Engineer: The target is a ribonuclease H from Tissierellia, possibly a single domain: MDKIIIYTDGACSGNQNENNKGGYGAVLIYKEHKKEIYGGEKNTTNNRMELKGCIEALKLLKRNDIPVEVYTDSAYLCNCMNQKWYEKWRKNGWKNSKKKPVENRDLWIELIKLVESFDSIKFIKVKGHSGIELNELADSLANKGIEELE

The starting design is a 68-residue minibinder: QKVKKRKMKRVMLNSGGNTTWTFRFEKDEDDDDDEIVEEFLKVIKEFFKPDPEEIEEVRKKLKEKLKQ

The two are predicted to dock like this:
Amino acid sequence: MDKIIIYTDGACSGNQNENNKGGYGAVLIYKEHKKEIYGGEKNTTNNRMELKGCIEALKLLKRNDIPVEVYTDSAYLCNCMNQKWYEKWRKNGWKNSKKKPVENRDLWIELIKLVESFDSIKFIKVKGHSGIELNELADSLANKGIEELE
Amino acid sequence: QKVKKRKMKRVMLNSGGNTTWTFRFEKDEDDDDDEIVEEFLKVIKEFFKPDPEEIEEVRKKLKEKLKQ
Repeated sequence: MDKIIIYTDGACSGNQNENNKGGYGAVLIYKEHKKEIYGGEKNTTNNRMELKGCIEALKLLKRNDIPVEVYTDSAYLCNCMNQKWYEKWRKNGWKNSKKKPVENRDLWIELIKLVESFDSIKFIKVKGHSGIELNELADSLANKGIEELE
Repeated sequence: QKVKKRKMKRVMLNSGGNTTWTFRFEKDEDDDDDEIVEEFLKVIKEFFKPDPEEIEEVRKKLKEKLKQ
């Protein structure tokens, strides 16, 4: 059965002032077609860019009836999706154990809505910096997103 | 049915921004380039959400690459 394969990555130039820069990259593959996208955002975090990369990639898909596999080196993204942390968050109004809004709640809400629109989607953890060519490409795209910011 | 030995081609298109398309396919000298282009665009239109400008840019650039 044909499937859509996505590799995503996020990156952030760690800086504690407002000139912090982040980027995301994604590689989407279906049959003989490969699409590469990237983008940048000021004043963000690595985790936000990991979520954003996945969101922007899924937003490009027209069909929801084809299996989707998302490969990422983000434990943050994979753990939430595979352990379904968001199910508790939805029931409790998107609050953490300290009754404050869950970190990155805005992006999680958007991502979960997208994910639930697909008939079949999997999140697969890959080891960062392990020589996986498509993951390295996604990382390079994320850095390109940073480089193209003002 | 294509029983001839076919050459693998790879076309990479940067669409004026933060997007790059790569296509891999087999082609021989007798293949109609316009049909190849339209088949690739059909997949893009059916499975992805391209901007109308992106479709025309890919069409133009893919035709140019196939002529080389």

How does it sit?

Analyst: Its second strand pairs with the target's strand edge through backbone hydrogen bonds to Glu32, Lys34, Glu36 and Tyr38. Its first helix and the following loop cover the target's Leu28, Tyr30, His33 and the stretch from Leu60 to Ile66. All structures and binding outcomes here are computed, and none is confirmed by experiment.

Engineer: What do T22A and E54Q do?

Analyst: They are predicted to diminish binding sharply, leaving no reliable placement. In the parent, Thr22 pairs with and rests against the target's Lys34, while Glu54 forms a salt bridge with the target's Lys35. Alanine favors strands less and glutamine lacks the charge, so either could matter.

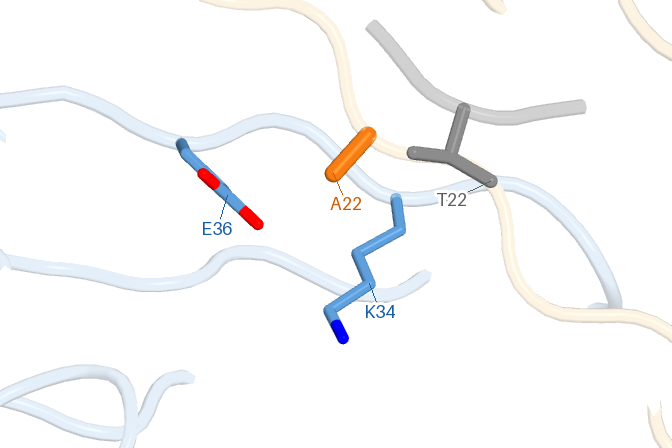
T22A beside the target's Lys34 and Glu36, with the old side chain gray, the new one orange and target residues blue. These views use one predicted model apiece and draw its polar contacts as dashes; the text goes by what most predictions agree on, which may be fewer bonds.

Engineer: And T20K with W21Q, in the binder's second strand?

Analyst: Predicted binding falls steeply, and the pose becomes uncertain. The parent's Thr20 pairs with the target's Glu36, and Trp21 lies across target residues His33 to Lys35. Losing both a strand-favoring threonine and a broad ring may loosen the pairing.

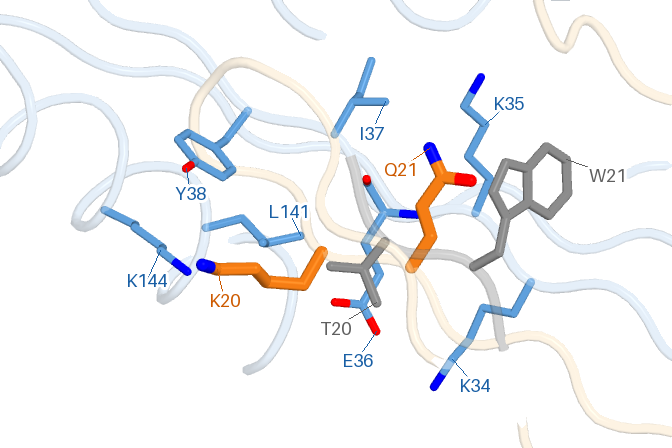
W21Q and T20K, overlaid on the parent's pose, near the target's Lys34 to Tyr38.

Engineer: What about R24K and K49N?

Analyst: These are predicted to boost binding, and the design becomes the parent. Lys24 keeps the backbone bond to the target's Glu32. In the loop, Asn49 touches only the target's Lys62, whereas lysine also met Leu60 and Leu61. Removing positive charge near that lysine may help, though neither replacement is isolated.

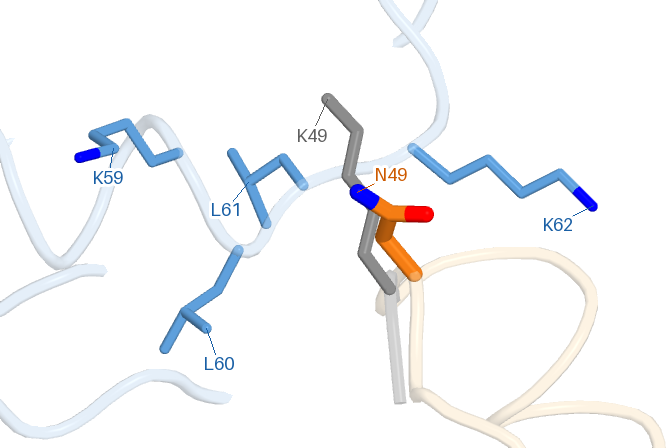
K49N beside the target's Lys59 to Lys62.

Engineer: How do F48M and E54I fare?

Analyst: The pair is predicted to diminish binding greatly, with no dependable pose. The binder's Phe48 sits against the target's Leu28, Tyr30 and Leu61, a hydrophobic patch that flexible methionine may fill less well. Isoleucine also cannot form Glu54's salt bridge.

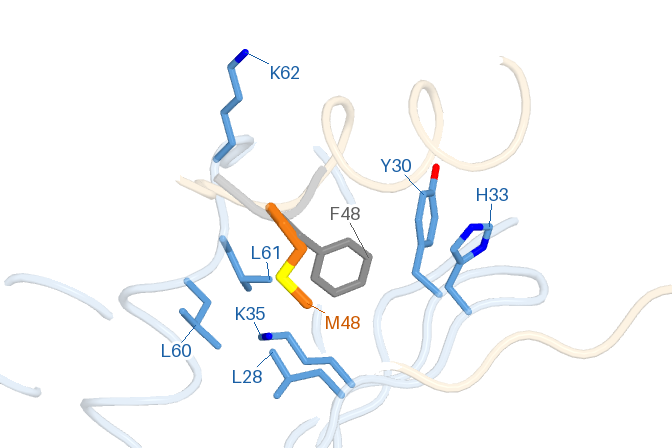
F48M near the target's Leu28, Tyr30 and Leu61.

Engineer: Suppose the design takes N18M, F40S and E46Y.

Analyst: A large drop in binding is predicted, and the docking is unresolved. The parent's Asn18 hydrogen-bonds to the backbone of the target's Tyr38. On its first helix, Phe40 lies against the target's His33, and Glu46 forms a salt bridge with the target's Arg63. A polar side chain, a ring and a charge all go together.

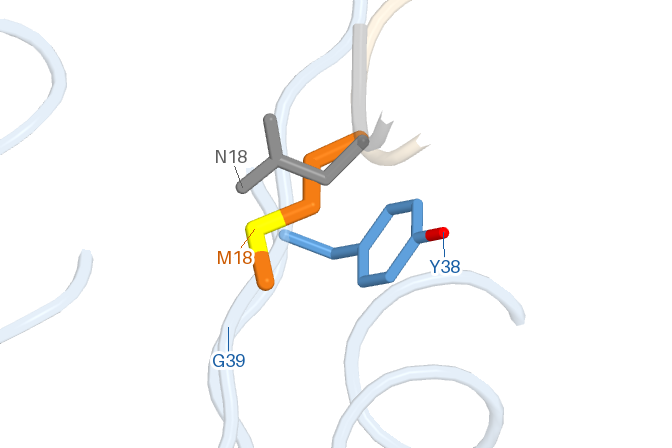
N18M beside the target's Tyr38 and Gly39.

Engineer: What happens with N18V, T19H and T22E?

Analyst: Modelled binding is far weaker, without a trustworthy pose. Valine lacks Asn18's hydrogen-bonding amide, and the lost threonines lie against the target's Lys35 and Lys34 in the parent. Glutamate might attract a lysine, but the combination may disturb the strand pairing.

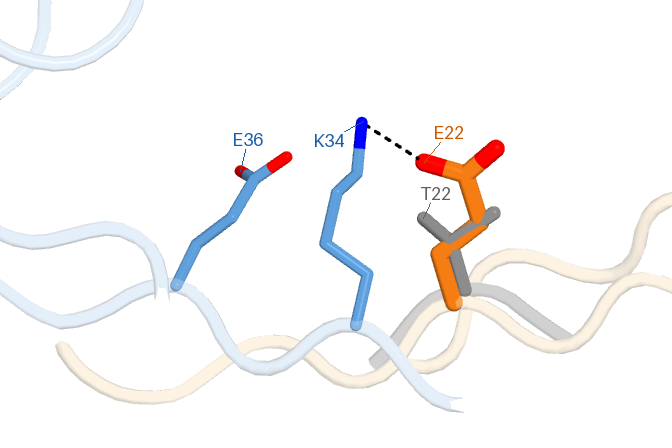
T22E near the target's Lys34 and Glu36.

Engineer: And F23Y with K60E?

Analyst: They are predicted to boost binding, so both carry forward. The binder's Tyr23 keeps phenylalanine's contact with the target's His33 and also reaches Glu32, although the binder's Ile44 slips off His33. Binder position 60, in the second helix, makes no lasting contact either way. Tyrosine's reach or the charge reversal could be responsible.

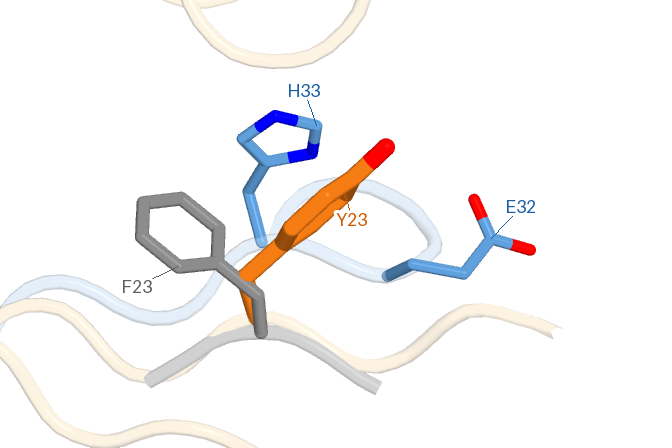
F23Y beside the target's Glu32 and His33.

Engineer: What follows from N18L, F40V and F47L?

Analyst: Binding is expected to diminish severely, and no convincing pose emerges. The parent's Phe47, ending the first helix, lies against the target's Tyr30, Arg63 and Ile66. That ring goes along with Phe40's ring and Asn18's amide, so the cause cannot be separated.

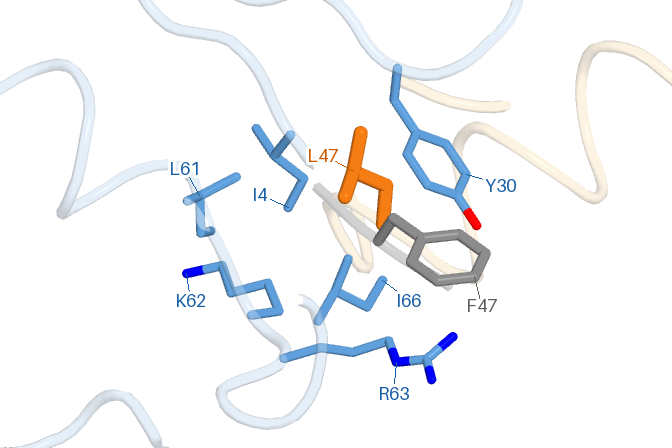
F47L among the target's Ile4, Tyr30, Arg63 and Ile66.

Engineer: How about T19I and V43T?

Analyst: They are predicted to diminish binding heavily, though the pose survives. Ile19 keeps threonine's contact with the target's Lys35 but loses Ile37. Thr43, in the first helix, touches the target's Tyr30 and His33 as valine does. His33 loses its contact with the binder's Trp21 and its hydrogen bond with Phe40's backbone, which may contribute.

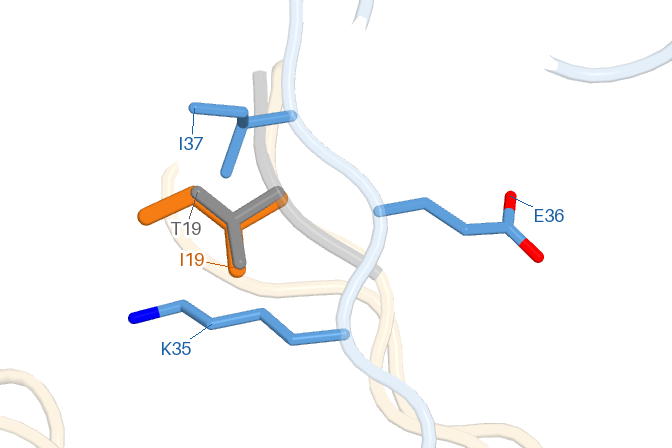
T19I beside the target's Lys35, Glu36 and Ile37.

Engineer: And V43S with F47W?

Analyst: Predicted binding is much poorer, and the binder has no settled placement. Both positions face the target's Tyr30 in the parent. Serine may leave a gap there, while tryptophan may crowd the site.

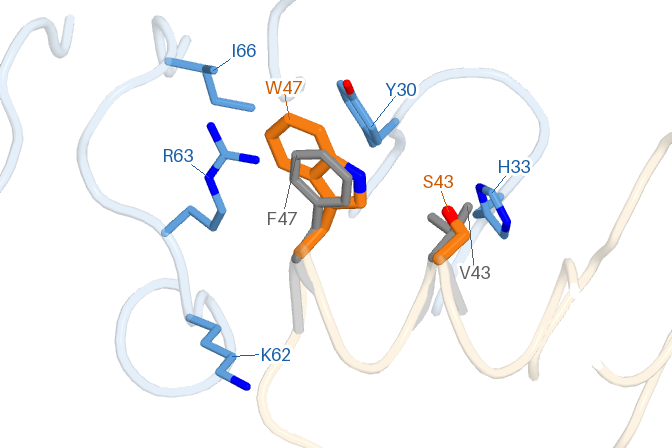
F47W and V43S near the target's Tyr30, His33 and Arg63.

Engineer: What do N18Y and N49H give?

Analyst: They give a steep predicted loss of binding and an unreliable pose. In the current parent, Asn18 bonds to the backbone of the target's Tyr38, and Asn49 to that of its Leu60. Bulkier rings may fit these close approaches poorly.

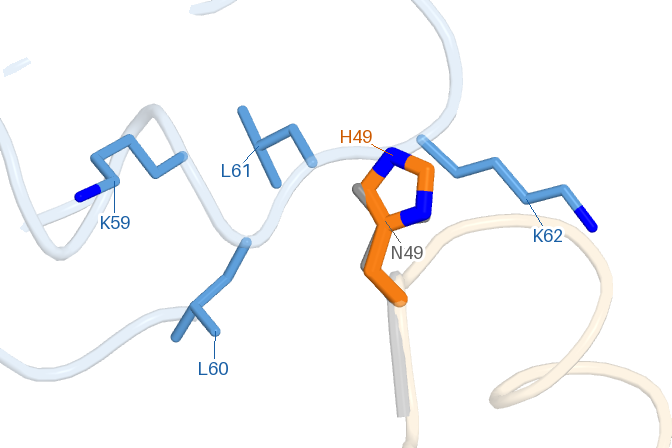
N49H beside the target's Lys59 to Lys62.

Engineer: What about F40Y, N49S and E54D?

Analyst: These too are predicted to diminish binding greatly, leaving the pose undetermined. Tyrosine adds a hydroxyl near the target's His33, serine shortens the side chain by its Leu60, and aspartate may not reach its Lys35. Each is conservative, and their effects are entangled.

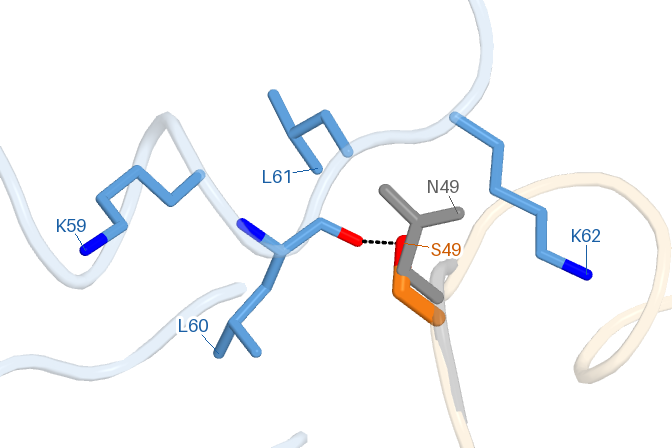
N49S near the target's Leu60 and Lys62.

Engineer: How does the design with M8R, V43T and F47I compare?

Analyst: It is predicted to boost binding and becomes the parent. Ile47 keeps the target's Tyr30 and the backbone bond to its Lys62, trading Arg63 and Ile66 for Ile4, which plausibly suits a branched hydrophobic side chain. Thr43 retains valine's contacts, while binder position 8, in the first strand, stays off the interface. The binder's Trp21 loses the target's His33 and Lys34. V43T is evidently tolerable here, casting suspicion on T19I earlier.

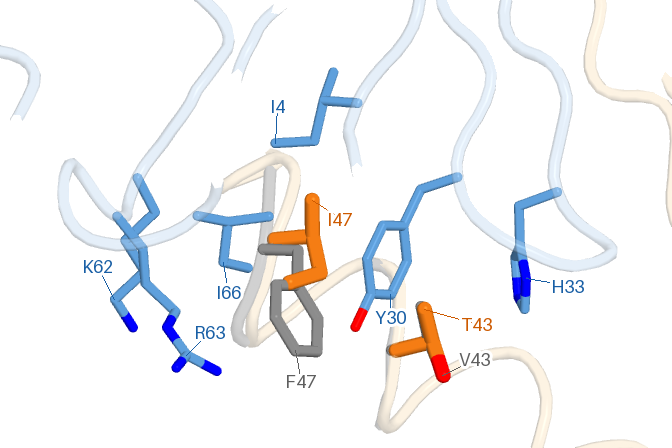
F47I and V43T near the target's Ile4, Tyr30 and His33.

Engineer: And F40M, N49A and E54A?

Analyst: Computed binding diminishes drastically, with no credible pose. The binder gives up the ring against the target's His33, the asparagine now touching its Lys62 and the charge paired with its Lys35. Any of these could contribute.

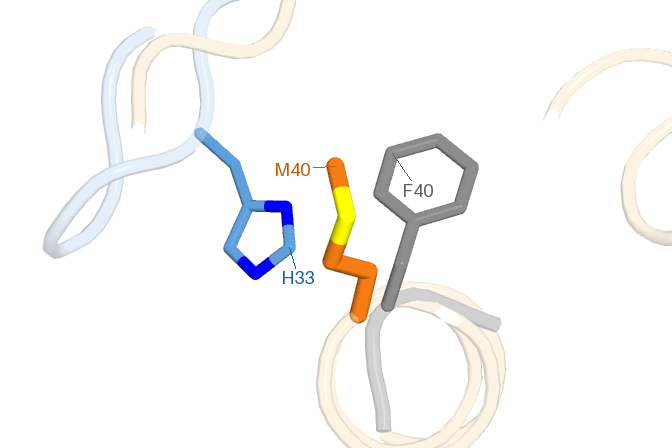
F40M beside the target's His33.

Engineer: What do K4G and L62M do?

Analyst: They are predicted to leave binding essentially unchanged, so the parent stays. Neither binder position, in a loop and the second helix respectively, holds a contact before or after. The binder's Phe48 loses the target's Tyr30 without apparent cost.

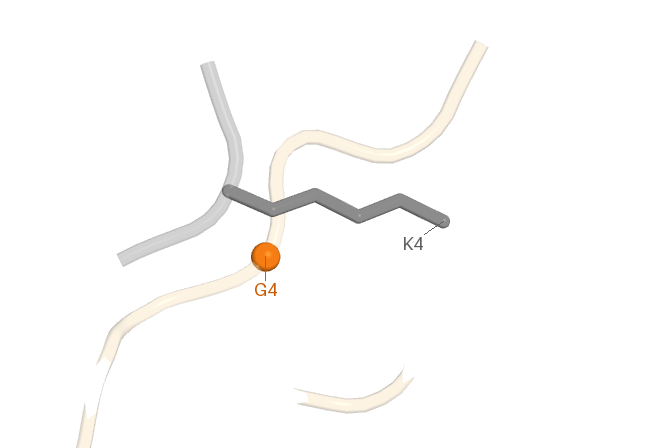
K4G, with no target residue close enough to show.

Engineer: What about G17L with W21Y?

Analyst: The pair is predicted to diminish binding, though less drastically than the earlier losses. Leu17 keeps glycine's backbone bond to the target's Tyr38, and Tyr21 adds a hydrogen bond to its contact with the target's Lys35. The binder's Glu46 gains packing against the target's Arg63, but its Lys45 loses a backbone bond to the target's Lys62, and its Phe48 leaves the target's Tyr30. Leucine may also strain the loop entering the strand.

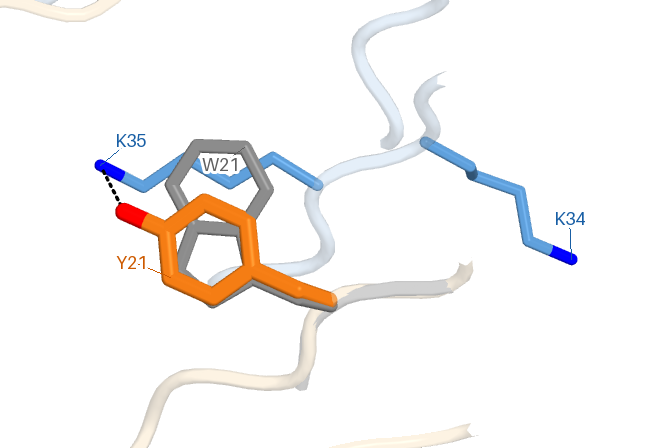
W21Y beside the target's Lys34 and Lys35.

Engineer: And S15V, I55V and L62M?

Analyst: A boost in binding is predicted, and all are kept. None of these binder positions steadily touches the target, yet the binder's Trp21 regains the target's His33 and Lys34. Valine at 15 may stiffen the binder's first strand, but the contacts do not establish a cause.

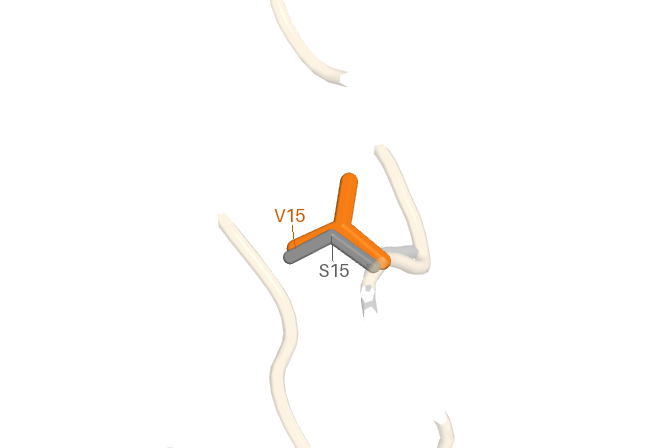
S15V, with no target residue near enough to draw.

Engineer: Which design is best overall?

Analyst: This last one, with a confident interface and far better predicted binding than the start. It carries M8R, S15V, F23Y, R24K, V43T, F47I, K49N, I55V, K60E and L62M.

Its sequence is: QKVKKRKRKRVMLNVGGNTTWTYKFEKDEDDDDDEIVEEFLKTIKEIFNPDPEEVEEVREKMKEKLKQ

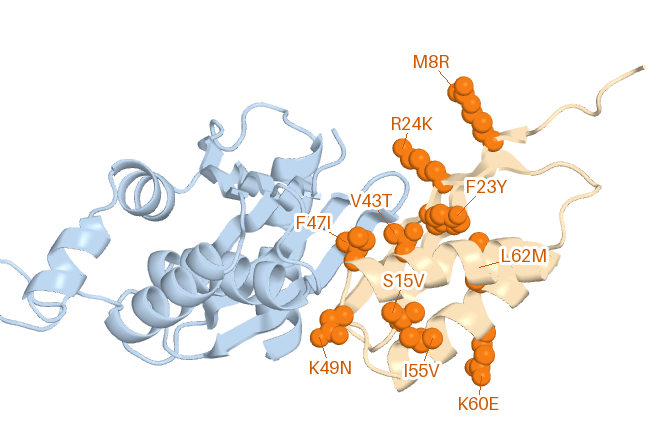
The final complex, with the target pale blue, the binder pale orange and side chains that differ from the start as orange spheres.

Engineer: What does this target want from a binder?

Analyst: The predictions favor a strand paired along the target's Glu32 to Tyr38, with a small polar Asn18, threonines at 19, 20 and 22, and aromatic Trp21 and Tyr23. They favor binder Phe40 against the target's His33, a branched Thr43 or Val43 by its Tyr30, and hydrophobic Ile47 and Phe48 over its Ile4, Leu28, Tyr30 and Leu61. Binder Asn49 suits the target's Leu60 to Lys62 stretch, while binder Glu46 and Glu54 complement the target's Arg63 and Lys35.

They disfavor hydrophobic replacements at binder position 18, removing the strand's threonines, replacing Phe40 or Phe48, and shortening or neutralizing Glu54. Since replacements always come in groups, these preferences remain inferences.